Side-chain substitutions in a minibinder against a NIPSNAP family protein

The target was a NIPSNAP family containing protein from Actinomycetota, possibly a single domain of the full protein. Its binding site comprised a helical face, bearing both charged and nonpolar side chains, and the loops beside it.

Target sequence: MIRVKAAFFSATGPAPEGDDGSYLRWHLLDHMPEQYQLPGIIHATRWIADGSYREARIAGTGPLADVGNVVNYLVGDPVQQTHDDFMELGLRLAEAGRFPERRRSLQLRLLALQHWYAAPRALVSAEVVPFRPHRGVLMIIEEPVSHEVSGWLHWLHTQHYPALLQAPGVAGAWQYGSTDFWQLGPASHGQPQYITVVYLDDDPLTVAKRLAPAIEQRWASGVVRPLFAGPLRSMIGWDAWTD

Starting binder, 66 residues: RREMLESMIRRSEARGFFEWLYRLYVRLADAADPSDSDRSLLRRIENAVREYPDPDDLVEYMEPFF

The two are predicted to dock like this:
């Protein structure tokens, strides 16, 4: 039984002044702990695309060309109440003067979890891959050109993901789809989206470079178009463990 | 203000956002013993709806709070 049913994806740009440090300290120390108390928030991870990560980006269009940070909040049942509580918390913290940093939100969306895979070499079930420590991710945001996506989905699940999961450094992949038209931010246009997170337990720049041709193949048929695709590093990594 | 929010649900590409905002507004407006925080939040919502009758403008106004 899979506990995660949906996820918030909060994509933000860098600070105009170039001082992301104060925003990141506030969000990690003074904001995310408030969100963890919400019963349906199962897990949260921040991913960062700075310097080399932005240069390694495979695709980025419109506002999503400016992505510097992503927070991924995994949501369980009851999904609607969890969504409502999450949104209300934001407003109440702002009213209390506990929202000192205004970040340029590029997109905030809640998407339904649709597919989940673990690489055969990973000794965890596919349902728990995001809880496994990772060095980073390859994140892919796509929008369908039309409602005719079934052939593309079939190819993804029968050809693309089986091959991807065999690649060195790939630990698993989770794919989300939009089933509502809820979104915020300039990258949001009331359009359906798919978001795929490929979990990486090796150097994300190296793995993303190796995988780029396979990722670009997702777009070859013209069934979907990319809005974003690229590596991001985990804010708090595990590769620094000693002993 | 209920009627304005109900209209925004029908007129907006961000229907889920406005459905959420409507649920919140109704709960705050109908509260029997509202806290000071409840009253302040209700006032913020009412002011925002009045100042930004176009749903796209209202979404842009509220975006920074999330």
């Amino acid at each position: 039984m899979i506990r995660v049913k949906a996820a918030f994806f909060s994509a933000t740009g860098p600070a105009p002044e170039g001082d992301d440090g104060s925003y990141l300290r506030w969000h990690l120390l003074d904001h995310m702990p408030e969100q963890y108390q919400l019963p349906g928030i199962i897990h949260a991870t921040r991913w960062i695309a700075d310097g080399s990560y932005r240069e390694a980006r495979i695709a980025g269009t419109g506002p999503l060309a400016d992505v510097g940070n992503v927070v991924n909040y995994l949501v369980g049942d009851p999904v609607q109440q969890t969504h409502d509580d999450f949104m209300e918390l934001g407003l109440r913290l702002a009213e209390a003067g506990r929202f000192p940093e205004r970040r340029r939100s590029l997109q905030l969306r809640l998407l339904a979890l649709q597919h989940w895979y673990a690489a055969p070499r990973a000794l965890v079930s596919a349902e728990v891959v995001p809880f496994r420590p990772h060095r980073g991710v390859l994140m892919i945001i796509e929008e369908p050109v039309s409602h005719e996506v079934s052939g593309w989905l079939h190819w993804l699940h029968t050809q693309h993901y089986p091959a991807l999961l065999q690649a060195p450094g790939v630990a698993g992949a989770w794919q989300y789809g939009s089933t509502d038209f809820w979104q915020l931010g300039p990258a949001s246009h009331g359009q359906p989206q798919y978001i795929t997170v490929v979990y990486l337990d090796d150097d994300p720049l190296t793995v993303a470079k190796r995988l780029a041709p396979a990722i670009e193949q997702r777009w070859a048929s013209g069934v979907v178009r990319p809005l974003f695709a690229g590596p991001l590093r985990s804010m708090i990594g595990w590769d620094a463990w000693t002993d | 203000r209920r009627e304005m929010l109900e209209s925004m649900i029908r007129r907006s590409e961000a229907r889920g956002f406005f459905e959420w905002l409507y649920r919140l507004y109704v709960r705050l407006a109908d509260a029997a013993d509202p806290s000071d925080s409840d009253r302040s939040l209700l006032r913020r919502i009412e002011n925002a709806v009045r100042e930004y009758p176009d749903p796209d403008d209202l979404v842009e106004y509220m975006e920074p709070f999330f």

The helical part of the site ran from D84 to E95, while the loops contributed F99, R102, S105 and the stretch from W182 to P186. The binder approached with its second, third and fourth helices. Each variant was made from the best design so far, called the reference, and compared with it. All structures and outcomes here are computational predictions, untested by experiment.

Per the model, A14→E in a binder loop moved binding neither up nor down. Alanine had only grazed target Q183, whereas the longer glutamate reached target L184. This peripheral contact apparently added little, and the starting design remained the reference.

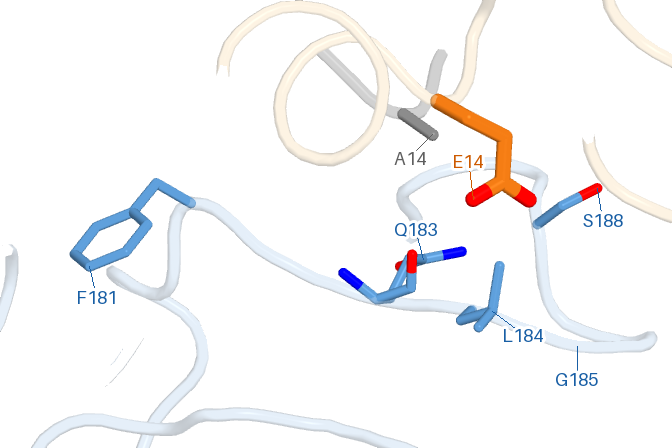
A14→E, with the old side chain in gray, the new one in orange and target residues, including Q183 and L184, in blue. Dashes in these pictures mark polar contacts in a single prediction; the text counts only contacts that most of the models share.

After S40→R in the binder's third helix, predicted affinity was about the same. Serine had hydrogen-bonded to target E95, and arginine lay against that glutamate in a salt bridge. Among other rearrangements, however, binder R44 lost its own bridge to E95. One arginine may simply have displaced the other, and the substitution was not kept.

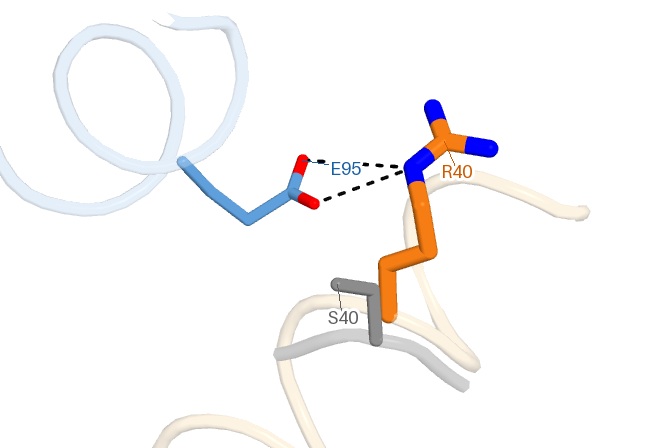
S40→R beside target E95.

With A14→W/R23→H, the binder was predicted to hold the target much as the reference did. The tryptophan and neighboring binder E13 both gained contact with target H189, while histidine in the second helix gave up the arginine's salt bridge to target D84. Gain and loss may have cancelled, or both may have been small. Neither substitution was retained.

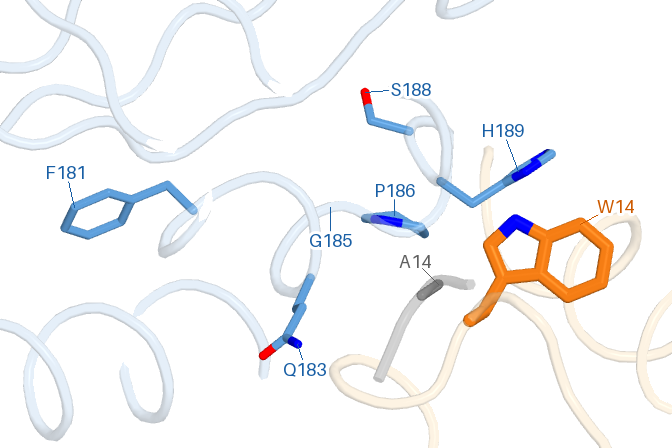
A14→W near target Q183, S188 and H189.

Engineered into the reference, L24→Y loosened predicted binding. Leucine in the second helix had rested against target E88. Tyrosine kept that contact, reached target L91 and hydrogen-bonded to target R92, so the contacts alone did not explain the decline. The larger, more polar ring may have been harder to accommodate.

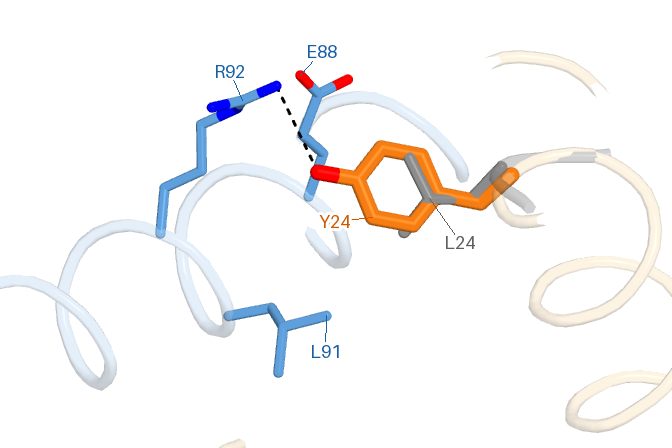
L24→Y with target E88, L91 and R92.

In the modelled complex, L41→Q was an affinity-reducing change. Leucine in the third helix had lain against target L91 and R92. Glutamine still touched both and added hydrogen bonds to target E95 and the L91 backbone, while binder R44 traded its E95 salt bridge for a bond to that same backbone. An amide must shed water to enter an interface, and the new bonds probably did not repay that cost.

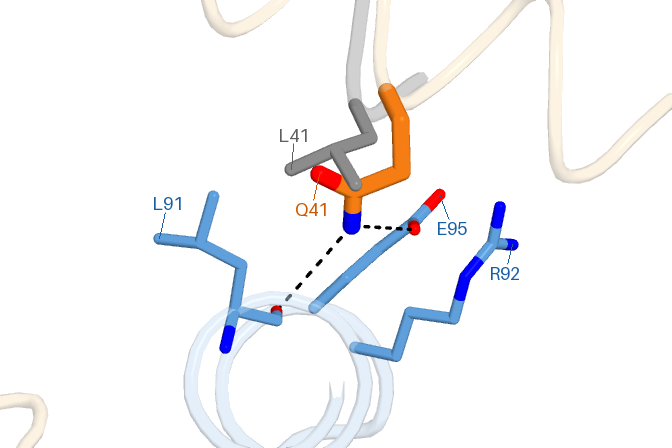
L41→Q with target L91, R92 and E95.

Computed binding moved downward after L41→E/E63→L. Glutamate at position 41 still touched target L91, but lost the contact with R92 and brought a negative charge near target E95. In the fourth helix, L63 kept the contact with target S105 and added L184 and G185. Given the glutamine result, position 41 was the likelier cause, although the two substitutions were not separated.

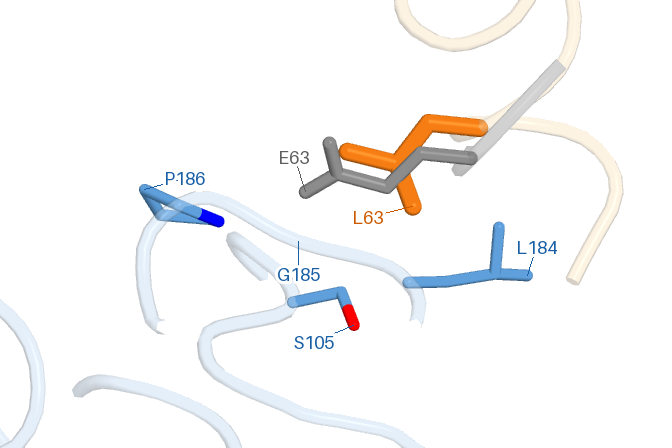
E63→L with target S105, L184 and G185.

After R15→V/F17→M, both in the second helix, expected affinity was lower. Position 15 had no lasting contact with the target in either form. F17 had leaned on target M87 and W182, and methionine held neither. Losing the ring may have mattered, but an effect of valine, which is poorly suited to helices, could not be excluded.

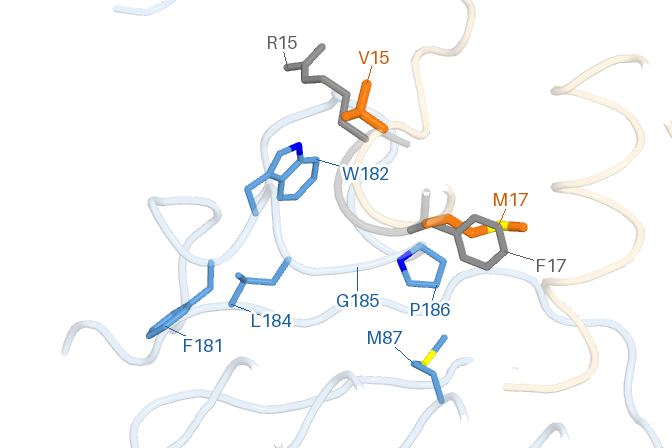
R15→V/F17→M near target M87, W182 and L184.

The variant F17→W/F65→M was predicted to bind more loosely. Tryptophan only brushed target M87 and lost W182. In the fourth helix, methionine replaced the phenylalanine's packing against target L91 and A94 with glancing contacts. The binder also shifted, and its P64 parted from target R102. Neither replacement appeared to seat well, though their separate costs were unknown.

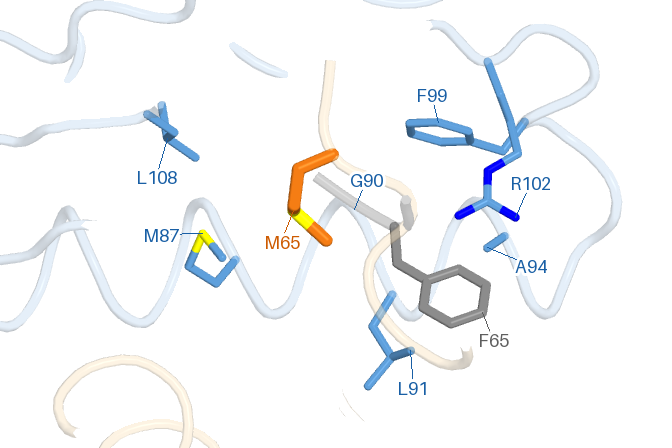
F65→M with target G90, L91, A94 and F99.

Introduced together, W20→V/D38→N greatly weakened predicted binding. In the reference, W20 of the second helix spanned target H83, D84, M87 and L91 and hydrogen-bonded to the D84 backbone, while D38 of the third helix formed a salt bridge with target R92. The variant could not be placed reliably on the target. Valine lacks the indole's broad surface and asparagine lacks the charge, so either loss could have contributed.

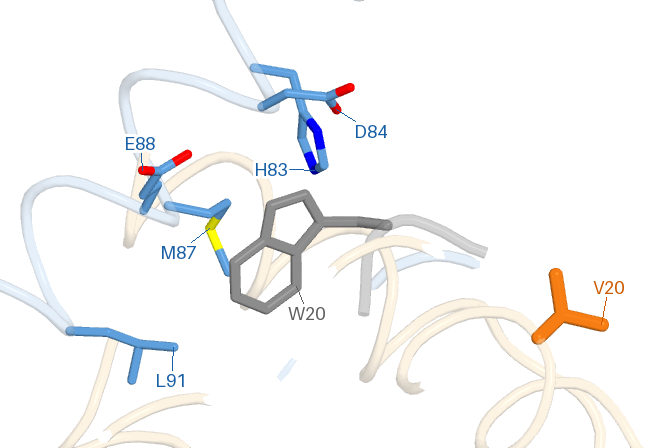
W20→V, laid onto the reference pose, with target H83, D84, M87 and L91.

For the computed complex, R15→M/L24→H was a strongly affinity-reducing change, and no dependable binding arrangement emerged. Of the original residues, only L24 had steadily touched the target, at E88. Together with the tyrosine variant, this suggested that position 24 tolerated polar rings poorly, although position 15 might have shared the blame.

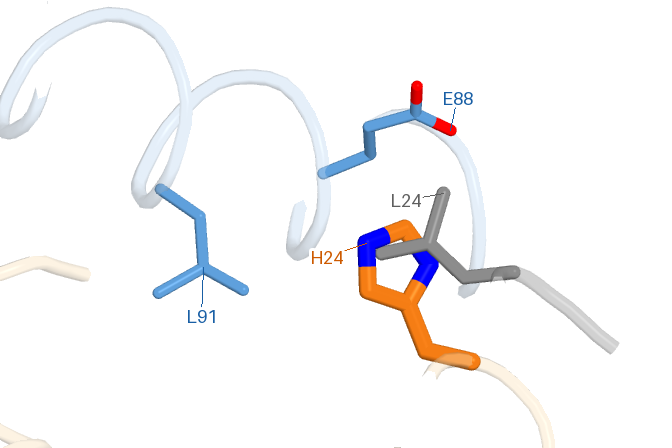
L24→H near target E88 and L91.

According to the model, binding fell steeply after W20→T/R27→Y, again leaving the binder's placement uncertain. Besides the tryptophan, this variant removed a second-helix arginine that had paired with target E88 while lying near the like charge of target R92. Both variants with a small residue at position 20 had thus fared badly, which implicated W20 without isolating it.

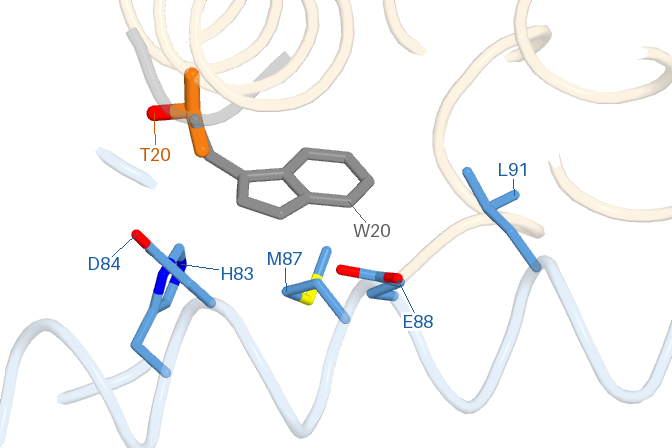
W20→T, superimposed on the reference pose, with target D84, M87, E88 and L91.

After F17→G/S40→F, predicted affinity was about unchanged. Glycine surrendered the packing against target M87 and W182 and merely skimmed L184, while F40 lay against target E95 in place of the serine's hydrogen bond. The binder shifted, and its W20 lost hold of target D84. Either F40 compensated or the ring at position 17 was dispensable. The starting design was still the reference.

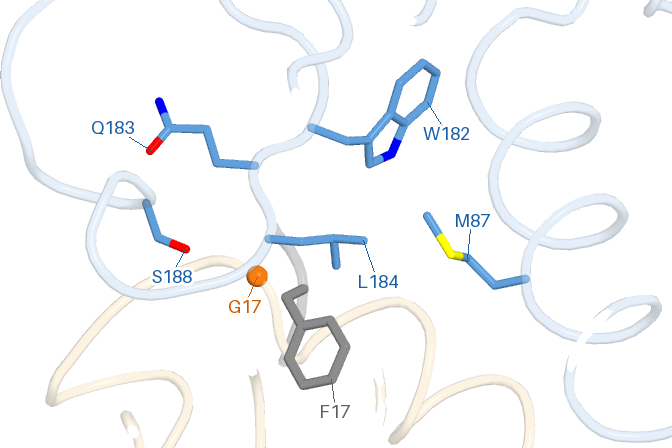
F17→G near target M87, W182 and L184.

With A14→E/R44→F, the binder was predicted to hold the target far more tightly, and this variant became the reference. E14 made no stable target contact. In the third helix, phenylalanine gave up the arginine's salt bridge to target E95 but lay across both A94 and E95. Binder I45, F65 and F66 gained contacts with target L91, F99 and G90, respectively, although F65 left L91 and binder W20 and S40 lost hydrogen bonds. Since A14→E alone had been neutral, F44 was the probable source of the gain. An exposed salt bridge competes with water, and covering nonpolar surface can be worth more.

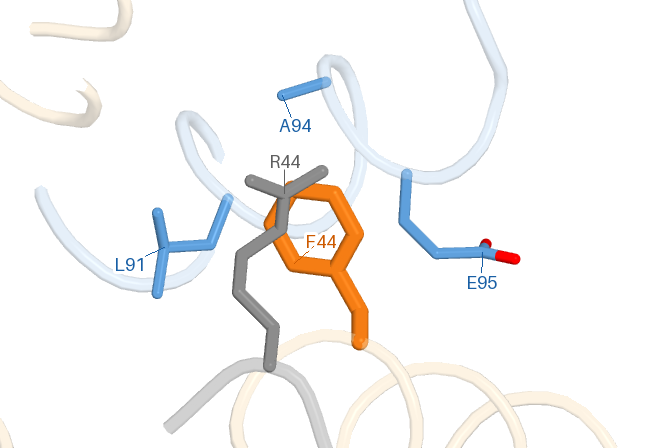
R44→F with target L91, A94 and E95.

Engineered into this reference, S40→R tightened predicted binding and was carried forward. Serine now scarcely reached target E95, whereas arginine lay along it and formed a salt bridge. The same substitution had been neutral while R44 was present. With phenylalanine at position 44, R40 presumably supplied a charge partner that E95 otherwise lacked.

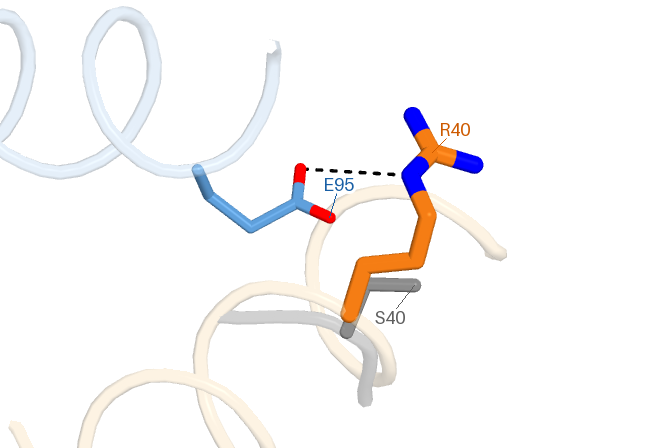
S40→R and target E95.

In the modelled complex, F44→N reduced affinity sharply. Asparagine lost the ring's contact with target A94 and only grazed E95, and binder S37 lost a backbone hydrogen bond with target R92. This single substitution supported the view that a large nonpolar surface at position 44 underlay the earlier gain, and F44 stayed.

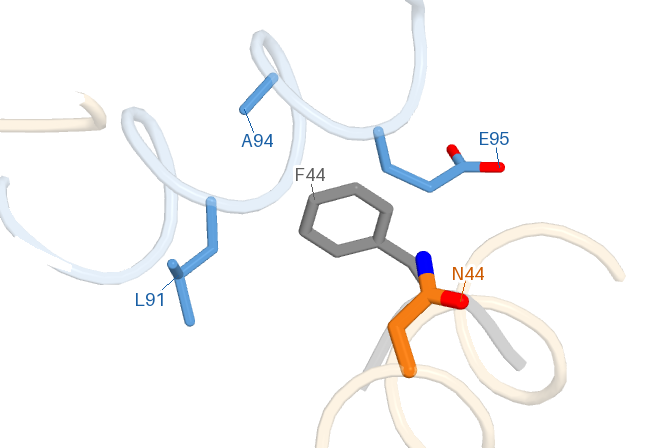
F44→N with target L91, A94 and E95.

Computed binding stayed about level after S37→D in the third helix. Aspartate kept the backbone hydrogen bond with target R92 but lost the one from the serine side chain, and it formed no salt bridge despite its charge. The serine hydroxyl seemed to matter little, and the reference was unchanged.

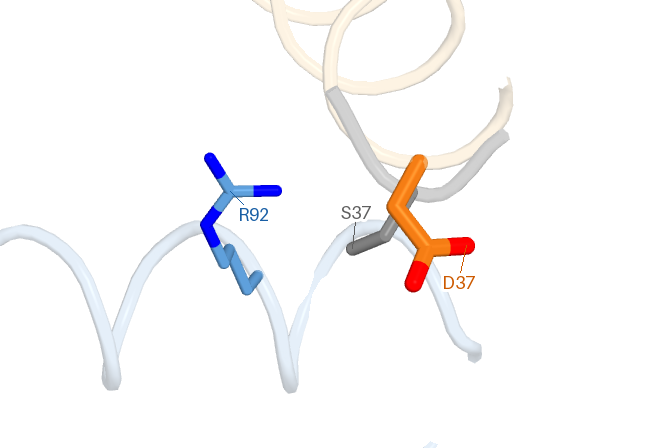
S37→D beside target R92.

After F65→I, predicted affinity was lower. Isoleucine retained contact with target L91, A94 and F99 and added G90, but no longer reached R102. Nonpolar character alone was apparently insufficient. The flat ring probably fitted this surface better, a reading consistent with the earlier variant containing M65.

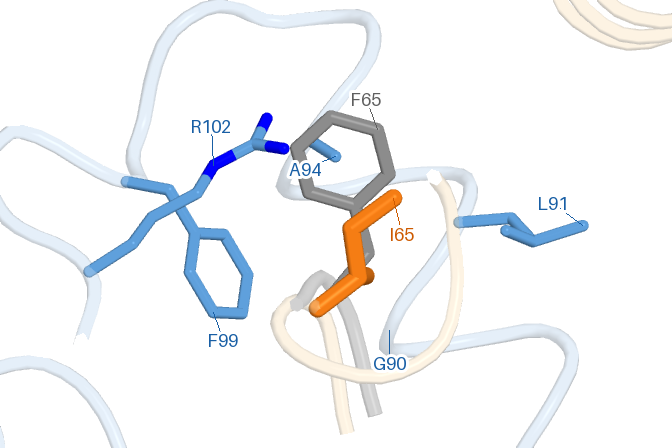
F65→I with target L91, A94, F99 and R102.

The best design overall carried A14→E/S40→R/R44→F. It was predicted to bind far better than the start, with a confidently modelled interface.

Final sequence: RREMLESMIRRSEERGFFEWLYRLYVRLADAADPSDSDRRLLRFIENAVREYPDPDDLVEYMEPFF

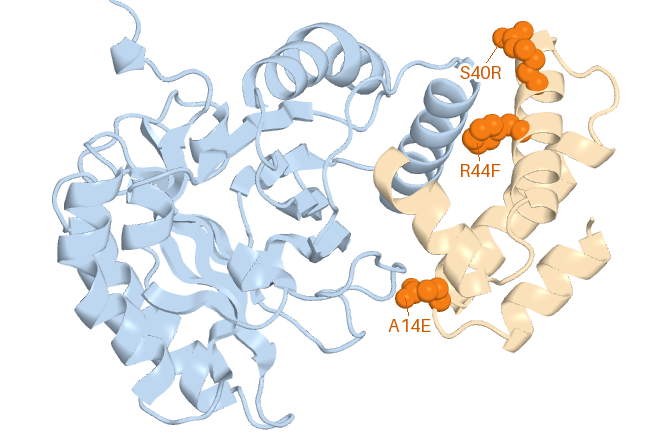
The final complex, with the target in pale blue, the binder in pale orange and the side chains of A14→E/S40→R/R44→F as orange spheres.

The predictions favored a binder that covered target M87, L91 and A94 with nonpolar side chains. The clearest preferences were for phenylalanine at binder positions 44 and 65 and leucine at 41 and 24, with tryptophan at 20 supported by paired substitutions. Around this core, binder R27, D38 and R40 met opposite charges on target E88, R92 and E95. Only R40 among them was examined alone, and it helped once R44 was gone. Binder positions 14 and 37 tolerated the changes tried, while the evidence at 17 was mixed. The predictions argued against polar or acidic residues at 41, polar rings at 24, a small polar residue at 44, aliphatic replacement of the ring at 65 and, probably, small side chains at 20.